Q: The target is a pentapeptide repeat-containing protein from Alphaproteobacteria, and the sequence may be one domain of it: MADAPAPITRPLNVANDLSVSDIRDVDFSLFDLFAAEMMLGRSLVQGKTITGCRIQGPAVMLASTGVTFSGVNFGDNGGDIRNLILRSEGTKAIGTIPFRDCAFVNCEFYGVGFTGDAAFLEQVRALQTTSLPES
The starting binder, an 80-residue minibinder, is the first reference: MKKKEVEVTIRLKSPDGKEFVFELSAELDEGSINFFSFPMQVVQLARPLKRLLENGNPDKAVQLMESYKQYIKEQSEEYN

Predicted starting complex, target first:
Amino acid sequence: MADAPAPITRPLNVANDLSVSDIRDVDFSLFDLFAAEMMLGRSLVQGKTITGCRIQGPAVMLASTGVTFSGVNFGDNGGDIRNLILRSEGTKAIGTIPFRDCAFVNCEFYGVGFTGDAAFLEQVRALQTTSLPES
Amino acid sequence: MKKKEVEVTIRLKSPDGKEFVFELSAELDEGSINFFSFPMQVVQLARPLKRLLENGNPDKAVQLMESYKQYIKEQSEEYN
């Protein structure tokens, strides 16, 4: 199912622990997720399933191998998902937050730009941002 | 001139008077998104570092900074 996700309507639920691998129904900034990994001695975010979360910038995600999106709303994109995609034309990705082997399921992004390899960028381009039917 | 070296010093003092100094540098392409995103991240680091030091967790603050330095090094080494 590649349809646009239903909006997340639950009250704000600020995350308490972002070091776990299964992050559900909490709200956080992308940088705080990265900081939690760095406090564990890591230099990237990997191996996480992130479900039903509202995720805030300002930040740029560098998506590499194994990053997937299902039912994700990328936020206000001015009617075109390409407005959120940043390409590295031979420049460094310095200041981007690297992700590997992470699944984002039914998430909303606010103020987050995206970059990555060609396969990732095609995945994001193909995604729908319209709402899913209410159940 | 397309590239600029950006140097940042983060100086923190814990409540017991201990001082921690972290020095960072990166060579950035002037006018690219990276030129702004690196300093933005350095500002964002200050809050968790301060919190760790104030809560008596200096080993974790050092680890956070060492991990960030490694991350910058890796991103810099992928340069062209």
All structures and binding outcomes discussed here are computed; none of these binders has been made or tested in a laboratory. Does F38T render the binder less effective at binding the target?

A: Yes, less effective, by prediction. In the reference, F38 sits on the binder's first helix and packs against target I94. The model finds no reliable placement for the variant, so T38's own contacts can't be read. Threonine is smaller and more polar than phenylalanine, which probably suits a greasy neighbour like I94 less well. The reference stays as it is.

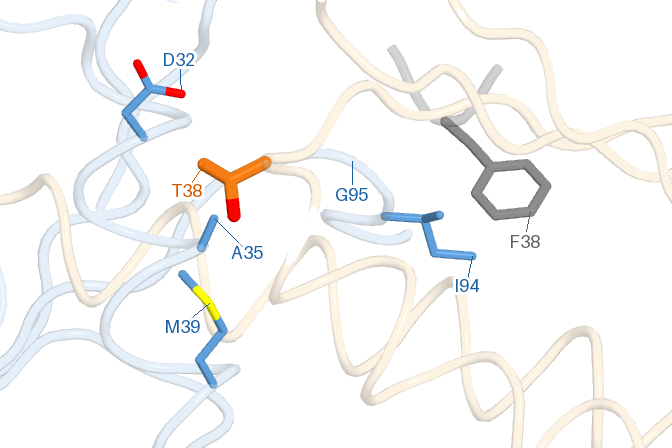
Close-up of F38T, with the variant laid onto the reference's pose: the old side chain is gray, the new one orange, and target residues including I94 and G95 are blue. Only one of the repeated predictions is pictured each time, with dashes for its possible hydrogen bonds; the text goes by what most predictions agree on, which may be fewer bonds.

Q: Next come R47M, L64F and S76T together. Determine whether this variant retains, exceeds, or falls short of the binding of the reference.

A: It is predicted to fall short. On helix 1, R47 forms a salt bridge with target D32. On helix 2, L64 packs among target A35, M38 and M39, while the backbone of S76 hydrogen-bonds to target K92. The variant's pose is too uncertain to show what replaces these contacts. Methionine carries no charge, so the salt bridge can't survive R47M, and that may contribute. The mutations arrive together, though, so the loss can't be pinned on any one of them. The reference is unchanged.

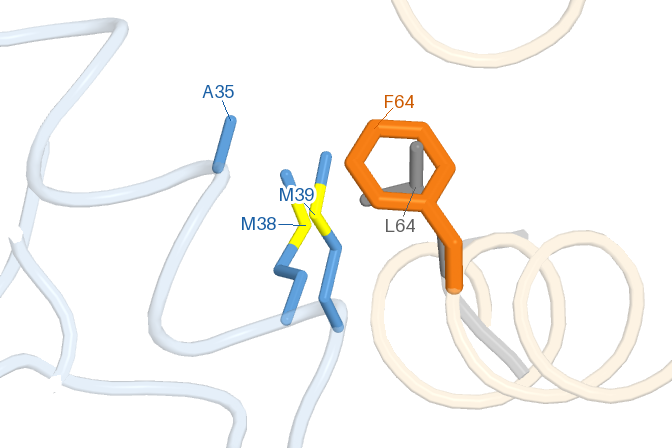
Close-up of L64F beside target residues A35, M38 and M39.

Q: Would the Y68I variant outcompete the reference for the target?

A: No, plausibly it would lose, and the predicted gap is large. Y68 is on helix 2 and packs against target M38. No dependable pose emerges with isoleucine there. Isoleucine is hydrophobic too, so greasiness alone doesn't seem to be enough; the missing aromatic ring or hydroxyl may matter, but this mutation can't say which. Y68 stays in the reference.

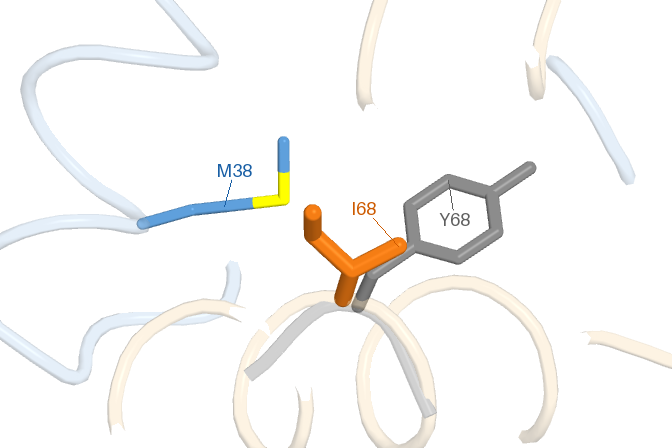
Close-up of Y68I, with the variant laid onto the reference's pose, beside target M38.

Q: Could you say whether after I33L the binder attaches to the target better than before?

A: Yes, it is predicted to attach much better, and I33L is carried forward. Position 33 is on helix 1. I33 packs on target L86, whereas L33 packs on target V60. Leucine and isoleucine are equally greasy and differ in shape, so the new side chain may simply fit this hydrophobic patch better. The contacts don't account for the size of the gain: nearby, N34 loses its packing on target A93, and S37 loses a hydrogen bond to the backbone of target I94.

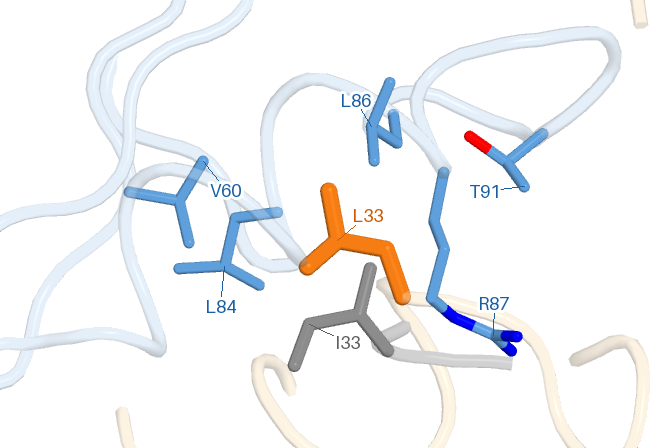
Close-up of I33L beside target residues including V60 and L86.

Q: With L33 now in the reference, what happens to binding if R11T is introduced?

A: Binding decreases, according to the prediction. Position 11 lies on the binder's first strand and has no steady contact with the target, before or after. The changes appear elsewhere. A26 no longer packs on target I94, Y68 no longer packs on target F34, and Q41 trades a hydrogen bond to the backbone of target T96 for one to the backbone of target G95. Why a mutation away from the interface should do this isn't clear from the contacts. R11 stays.

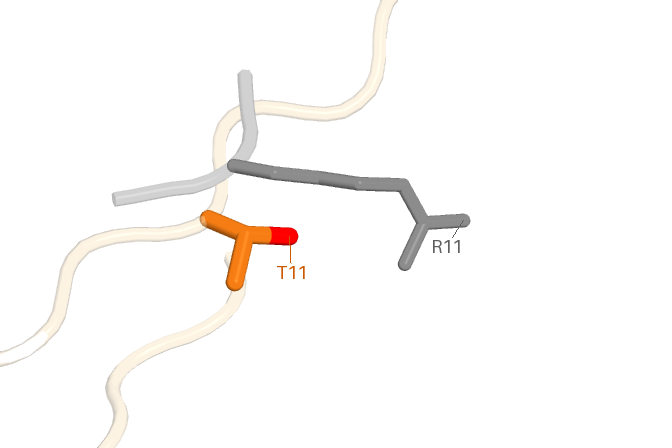
Close-up of R11T, with no target residue close enough to be drawn.

Q: Any binding penalty from A26G, R51K and E74Q, introduced together?

A: Yes, a large predicted penalty. A26, on strand 2, packs on target I94. R51, on helix 1, has no steady target contact in this reference, and E74, on helix 2, hydrogen-bonds to target S43. The variant has no trustworthy pose to compare. Glycine lacks even alanine's small methyl group, so the packing on I94 probably weakens, but the mutations can't be separated and the blame stays shared. The reference is kept.

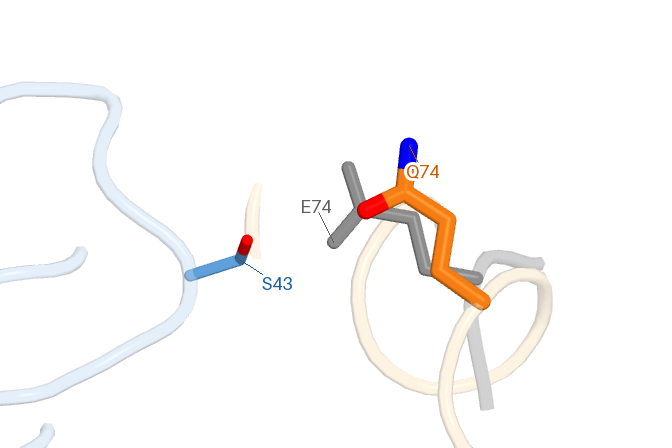
Close-up of E74Q beside target S43.

Q: Does Q41S render the binder less effective at binding the target?

A: Yes, far less effective in the prediction. Q41 is on helix 1, where it packs on target F31 and G95 and its side chain hydrogen-bonds to the backbone of target T96. With serine, the model can't place the binder convincingly. Serine is also polar but much shorter, so it probably can't pack and hydrogen-bond across the same span. Since this is the only mutation, the loss belongs to it. Q41 stays.

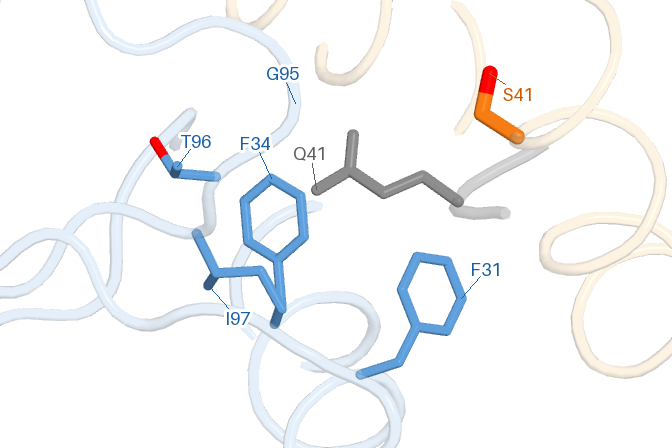
Close-up of Q41S beside target residues including F31, G95 and T96.

Q: Now N34S, Q44E and Y71F together. Determine whether this variant retains, exceeds, or falls short of the binding of the reference.

A: It exceeds it, by a plain predicted margin, and becomes the new reference. On helix 1, N34 hydrogen-bonds to the backbone of target K92 and packs on K92 and I94; S34 hydrogen-bonds to the backbone of I94 and still packs on it. Q44 packs on target F31 and hydrogen-bonds to the backbone of target P58; E44 gives up that bond but packs on both residues. On helix 2, Y71 packs on target F34, S43 and P98 and hydrogen-bonds to the backbones of A93, G95 and T96. F71 loses those bonds with its hydroxyl, yet keeps its ring against F34 and P98.

Around them, S37 now hydrogen-bonds to the backbone of I94 instead of G95, and R47 gains a hydrogen bond to target S29. The gain belongs to the set, and the contacts don't show which mutation drives it.

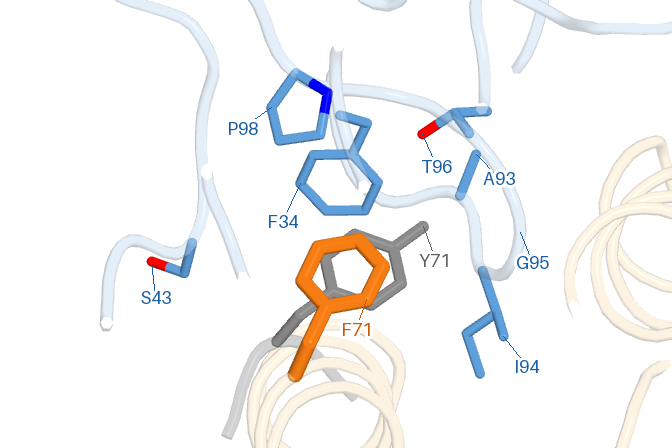
Close-up of Y71F beside target residues including F34, S43, G95 and P98.

Q: Would a variant with L45I, E74S and Y79F outcompete the reference for the target?

A: No, plausibly it would lose. On helix 1, I45 packs on target F31 just as L45 does. On helix 2, E74 touches target S43 only lightly in this reference, and S74 has no steady contact at all. Y79 packs on target I94, while F79 packs on K92 and A93 instead. That shift away from I94 may be part of the predicted loss, but the visible changes are modest and the mutations come as a group. None is carried forward.

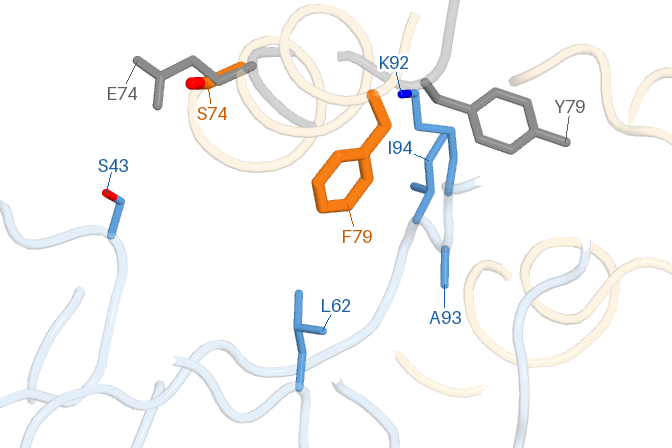
Close-up of Y79F and E74S beside target residues including S43, K92, A93 and I94.

Q: Could you say whether after E27V, Q41S and Y68F the binder attaches to the target better than before?

A: No, it is predicted to attach far less well. E27, on strand 2, has no steady target contact. Q41 packs on target F31 and G95 and hydrogen-bonds to the backbones of G95 and T96. Y68 packs on target F31 and M38. No clear pose is predicted for the variant. Q41S is already costly alone in an earlier background, so it is a likely contributor here; what E27V and Y68F add remains unknown. The reference stands.

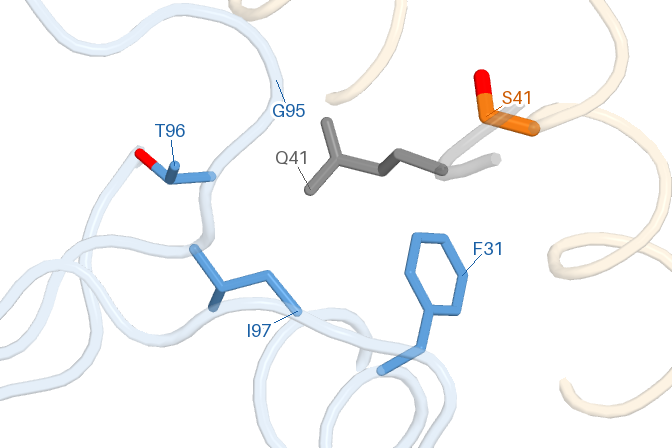
Close-up of Q41S beside target residues including F31, G95 and T96.

Q: What happens to binding if S37E, E74K and Q75L are introduced together?

A: Binding decreases in the prediction. On helix 1, S37 hydrogen-bonds to the backbone of target I94 and packs on G95; E37 packs on V60 and G95 without that bond. On helix 2, E74's light touch on target S43 disappears with lysine. Q75 packs on I94 and hydrogen-bonds to T96 and to the backbones of A93 and G95, whereas L75 only packs, on A93 and I94. Leucine can't hydrogen-bond through its side chain, so lost polar contacts plausibly matter, though the mutations share the result. The reference is unchanged.

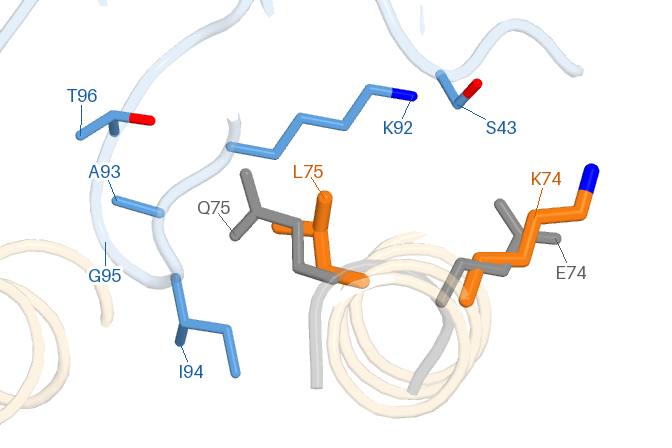
Close-up of Q75L and E74K beside target residues including S43, A93, I94 and T96.

Q: Any binding penalty from L33G, E44R and R51Y as a set?

A: Yes, a large one is predicted. All three positions are on helix 1. L33 packs on target L86, E44 packs on F31 and P58, and R51 now forms a salt bridge with D32. The variant's pose is unresolved. Glycine removes the greasy side chain at 33, and tyrosine can't replace arginine's positive charge at 51; either could hurt, and the set doesn't reveal how much each does. The reference keeps all three residues.

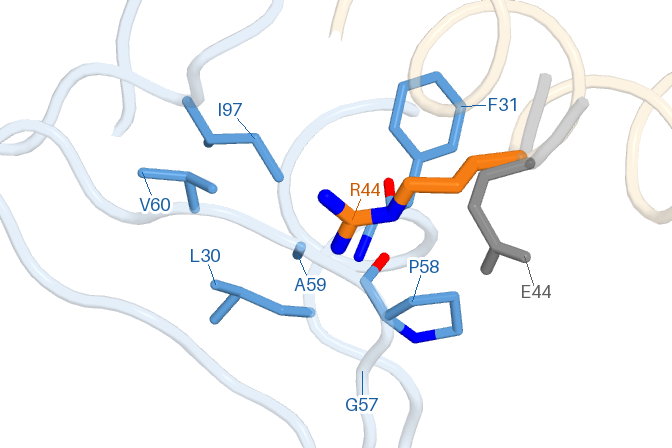
Close-up of E44R, with the variant laid onto the reference's pose, beside target residues including F31, G57 and P58.

Q: Take Q41S alone, this time in the current reference. Does it render the binder less effective at binding the target?

A: Yes, far less effective, as modelled. Q41 still packs on target F31 and G95 and hydrogen-bonds to the backbones of G95 and T96, and the serine variant again lacks a pose that can be relied on. Serine's short side chain probably can't cover the same ground. The single mutation is therefore costly both before and after the changes at 34, 44 and 71. Q41 remains.

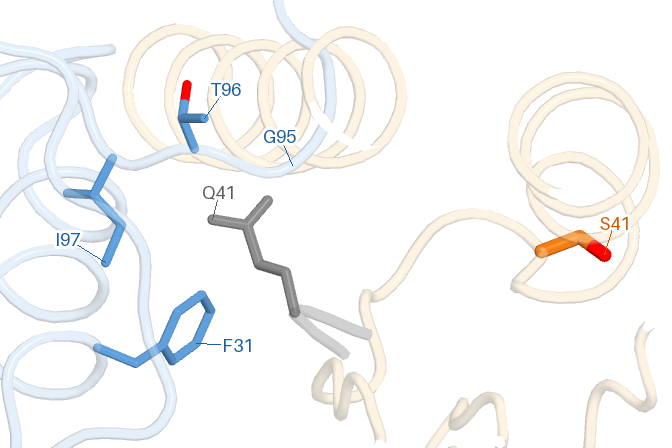
Close-up of Q41S, with the variant laid onto the reference's pose, beside target residues including F31, G95 and T96.

Q: Determine whether the M40I variant retains, exceeds, or falls short of the binding of the reference.

A: It retains it, with predicted binding about the same. On helix 1, M40 packs on target P58 and A59, while I40 packs on P58 alone. Both side chains are hydrophobic, which probably explains why the swap is tolerated. With no clear gain, the mutation isn't carried forward and the reference keeps M40.

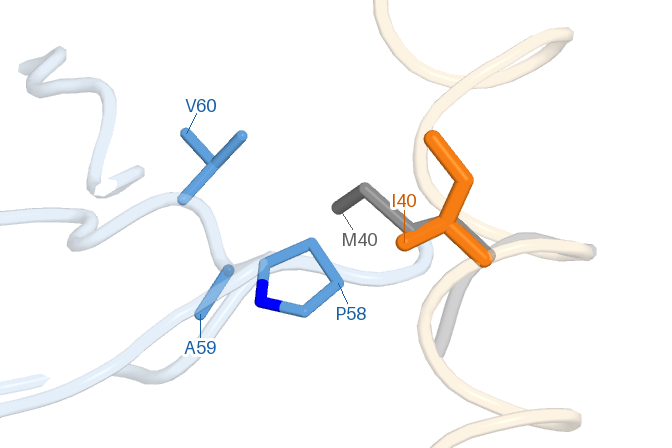
Close-up of M40I beside target residues P58, A59 and V60.

Q: Would a variant with S34Q, E44Y and Q75L outcompete the reference for the target?

A: No, plausibly it would lose by a wide margin. On helix 1, S34 packs on target I94 and hydrogen-bonds to its backbone, and E44 packs on F31 and P58. On helix 2, Q75 packs on I94 and hydrogen-bonds to T96 and to the backbones of A93 and G95. The model gives no firm pose for the replacements. Leucine at 75 gives up side-chain hydrogen bonding, a plausible part of the predicted loss, but the other two changes can't be cleared or blamed. The reference stays.

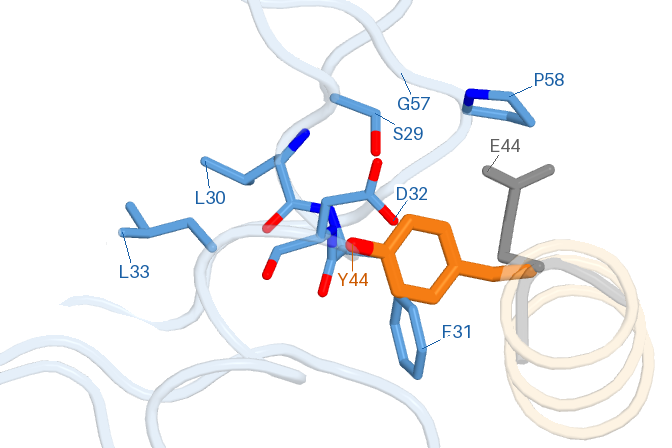
Close-up of E44Y, with the variant laid onto the reference's pose, beside target residues including F31, G57 and P58.

Q: Could you say whether after Q63K the binder attaches to the target better than before?

A: No, about as before, by prediction. Position 63 is on helix 2, and glutamine and lysine make the same contacts there: each packs on target M39 and hydrogen-bonds to its backbone. Both are long and polar enough to do so, which likely explains the even result. The reference keeps Q63.

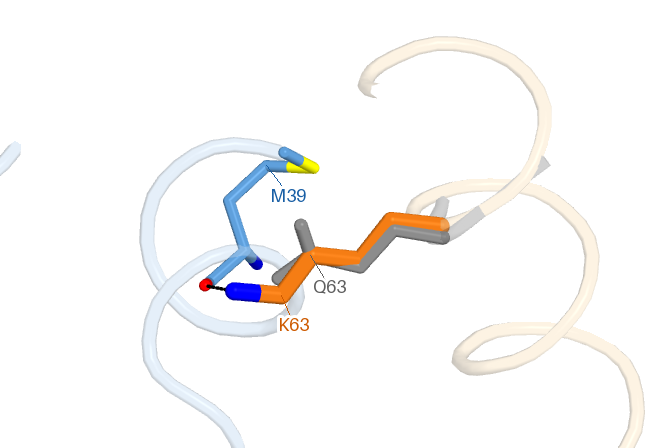
Close-up of Q63K beside target M39.

Q: What happens to binding if D29K, M40I and P48V are introduced together?

A: Binding increases by a plain predicted margin, and this variant becomes the reference. D29, on strand 2, has no steady target contact, and neither does K29. On helix 1, I40 packs on target P58 but not on A59, and V48 packs on F31 as P48 does. L52 also gains packing on target M39. M40I alone leaves binding about level, so the gain more likely comes from D29K, P48V or the combination. The contacts don't settle which.

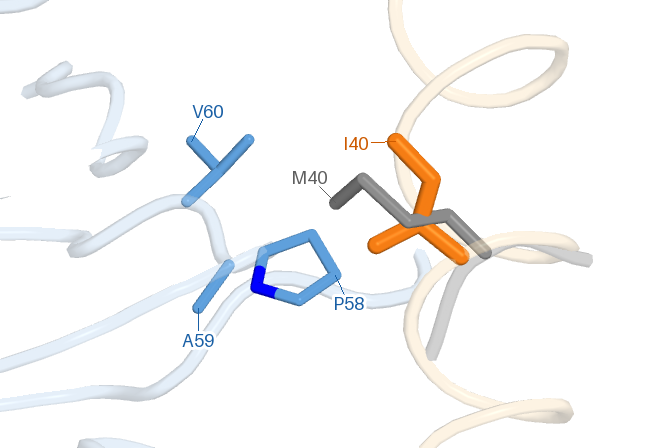
Close-up of M40I beside target residues P58, A59 and V60.

Q: Any binding penalty from R47I?

A: Yes, a large predicted penalty. R47, on helix 1, forms a salt bridge with target D32. No settled pose is predicted with isoleucine, but an uncharged side chain can't make a salt bridge, and that is the likeliest reason for the loss. Here the mutation stands alone, so the cost is its own. R47 stays.

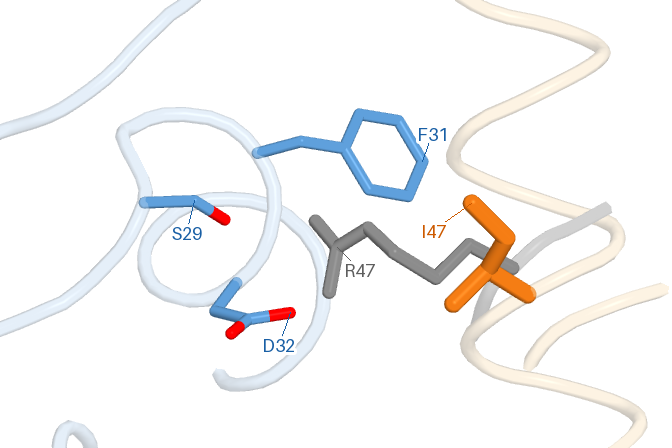
Close-up of R47I beside target residues S29, F31 and D32.

Q: Does S76V render the binder less effective at binding the target?

A: No; it is predicted to be equally effective. On helix 2, S76 only grazes target I94, whereas V76 packs on it. Hydrophobic valine suits isoleucine, yet the added contact brings no visible benefit, and the contacts don't say why. The mutation isn't carried forward.

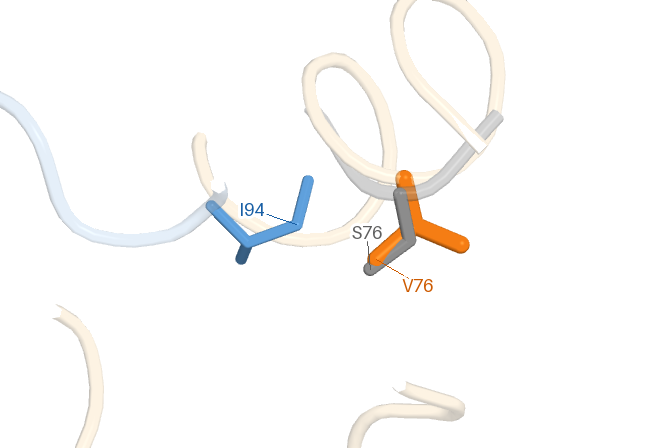
Close-up of S76V beside target I94.

Q: Which design is the overall best, then?

A: It is the reference that includes D29K, M40I and P48V, on top of I33L, N34S, Q44E and Y71F. Its predicted binding is far better than the starting binder's, and its modelled interface is confident.
Its sequence is: MKKKEVEVTIRLKSPDGKEFVFELSAELKEGSLSFFSFPIQVVELARVLKRLLENGNPDKAVQLMESYKQFIKEQSEEYN

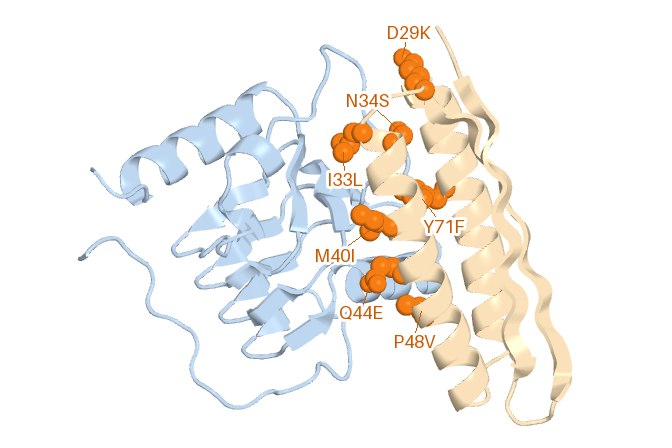
The whole final complex, with the target pale blue, the binder pale orange, and the side chains that differ from the start shown as orange spheres.

Q: What does this target want from a binder?

A: The predictions favor two binder helices that combine greasy packing with well-placed polar groups. On helix 1, position 33 favors leucine near target V60, L86 and A93; isoleucine is predicted to be much weaker. Position 38 favors phenylalanine against I94 over threonine. Position 41 wants glutamine, which packs on F31 and G95 while hydrogen-bonding to the loop's backbone; serine is costly each time it is tried. Position 47 wants arginine's positive charge facing D32, and R51 pairs with the same aspartate in the final model, though its own importance is never isolated.

On helix 2, Y68 lies against M38, and isoleucine is a poor substitute; phenylalanine is tried only alongside Q41S, so it remains an open question. L64 fills the greasy ground between A35, M38 and M39. Q75 hydrogen-bonds to T96 and the nearby backbone, and leucine there appears only in losing sets, which is suggestive rather than conclusive. F71 belongs to a set that improves predicted binding, so the tyrosine hydroxyl seems dispensable in that context.

Some positions are forgiving: 40 accepts methionine or isoleucine, 63 glutamine or lysine, and 76 serine or valine. What to avoid is trimming Q41, removing the charge at R47, or assuming that any hydrophobic residue will do at 33 or 68. Caution also applies away from the interface, since R11T lowers predicted binding without touching the target.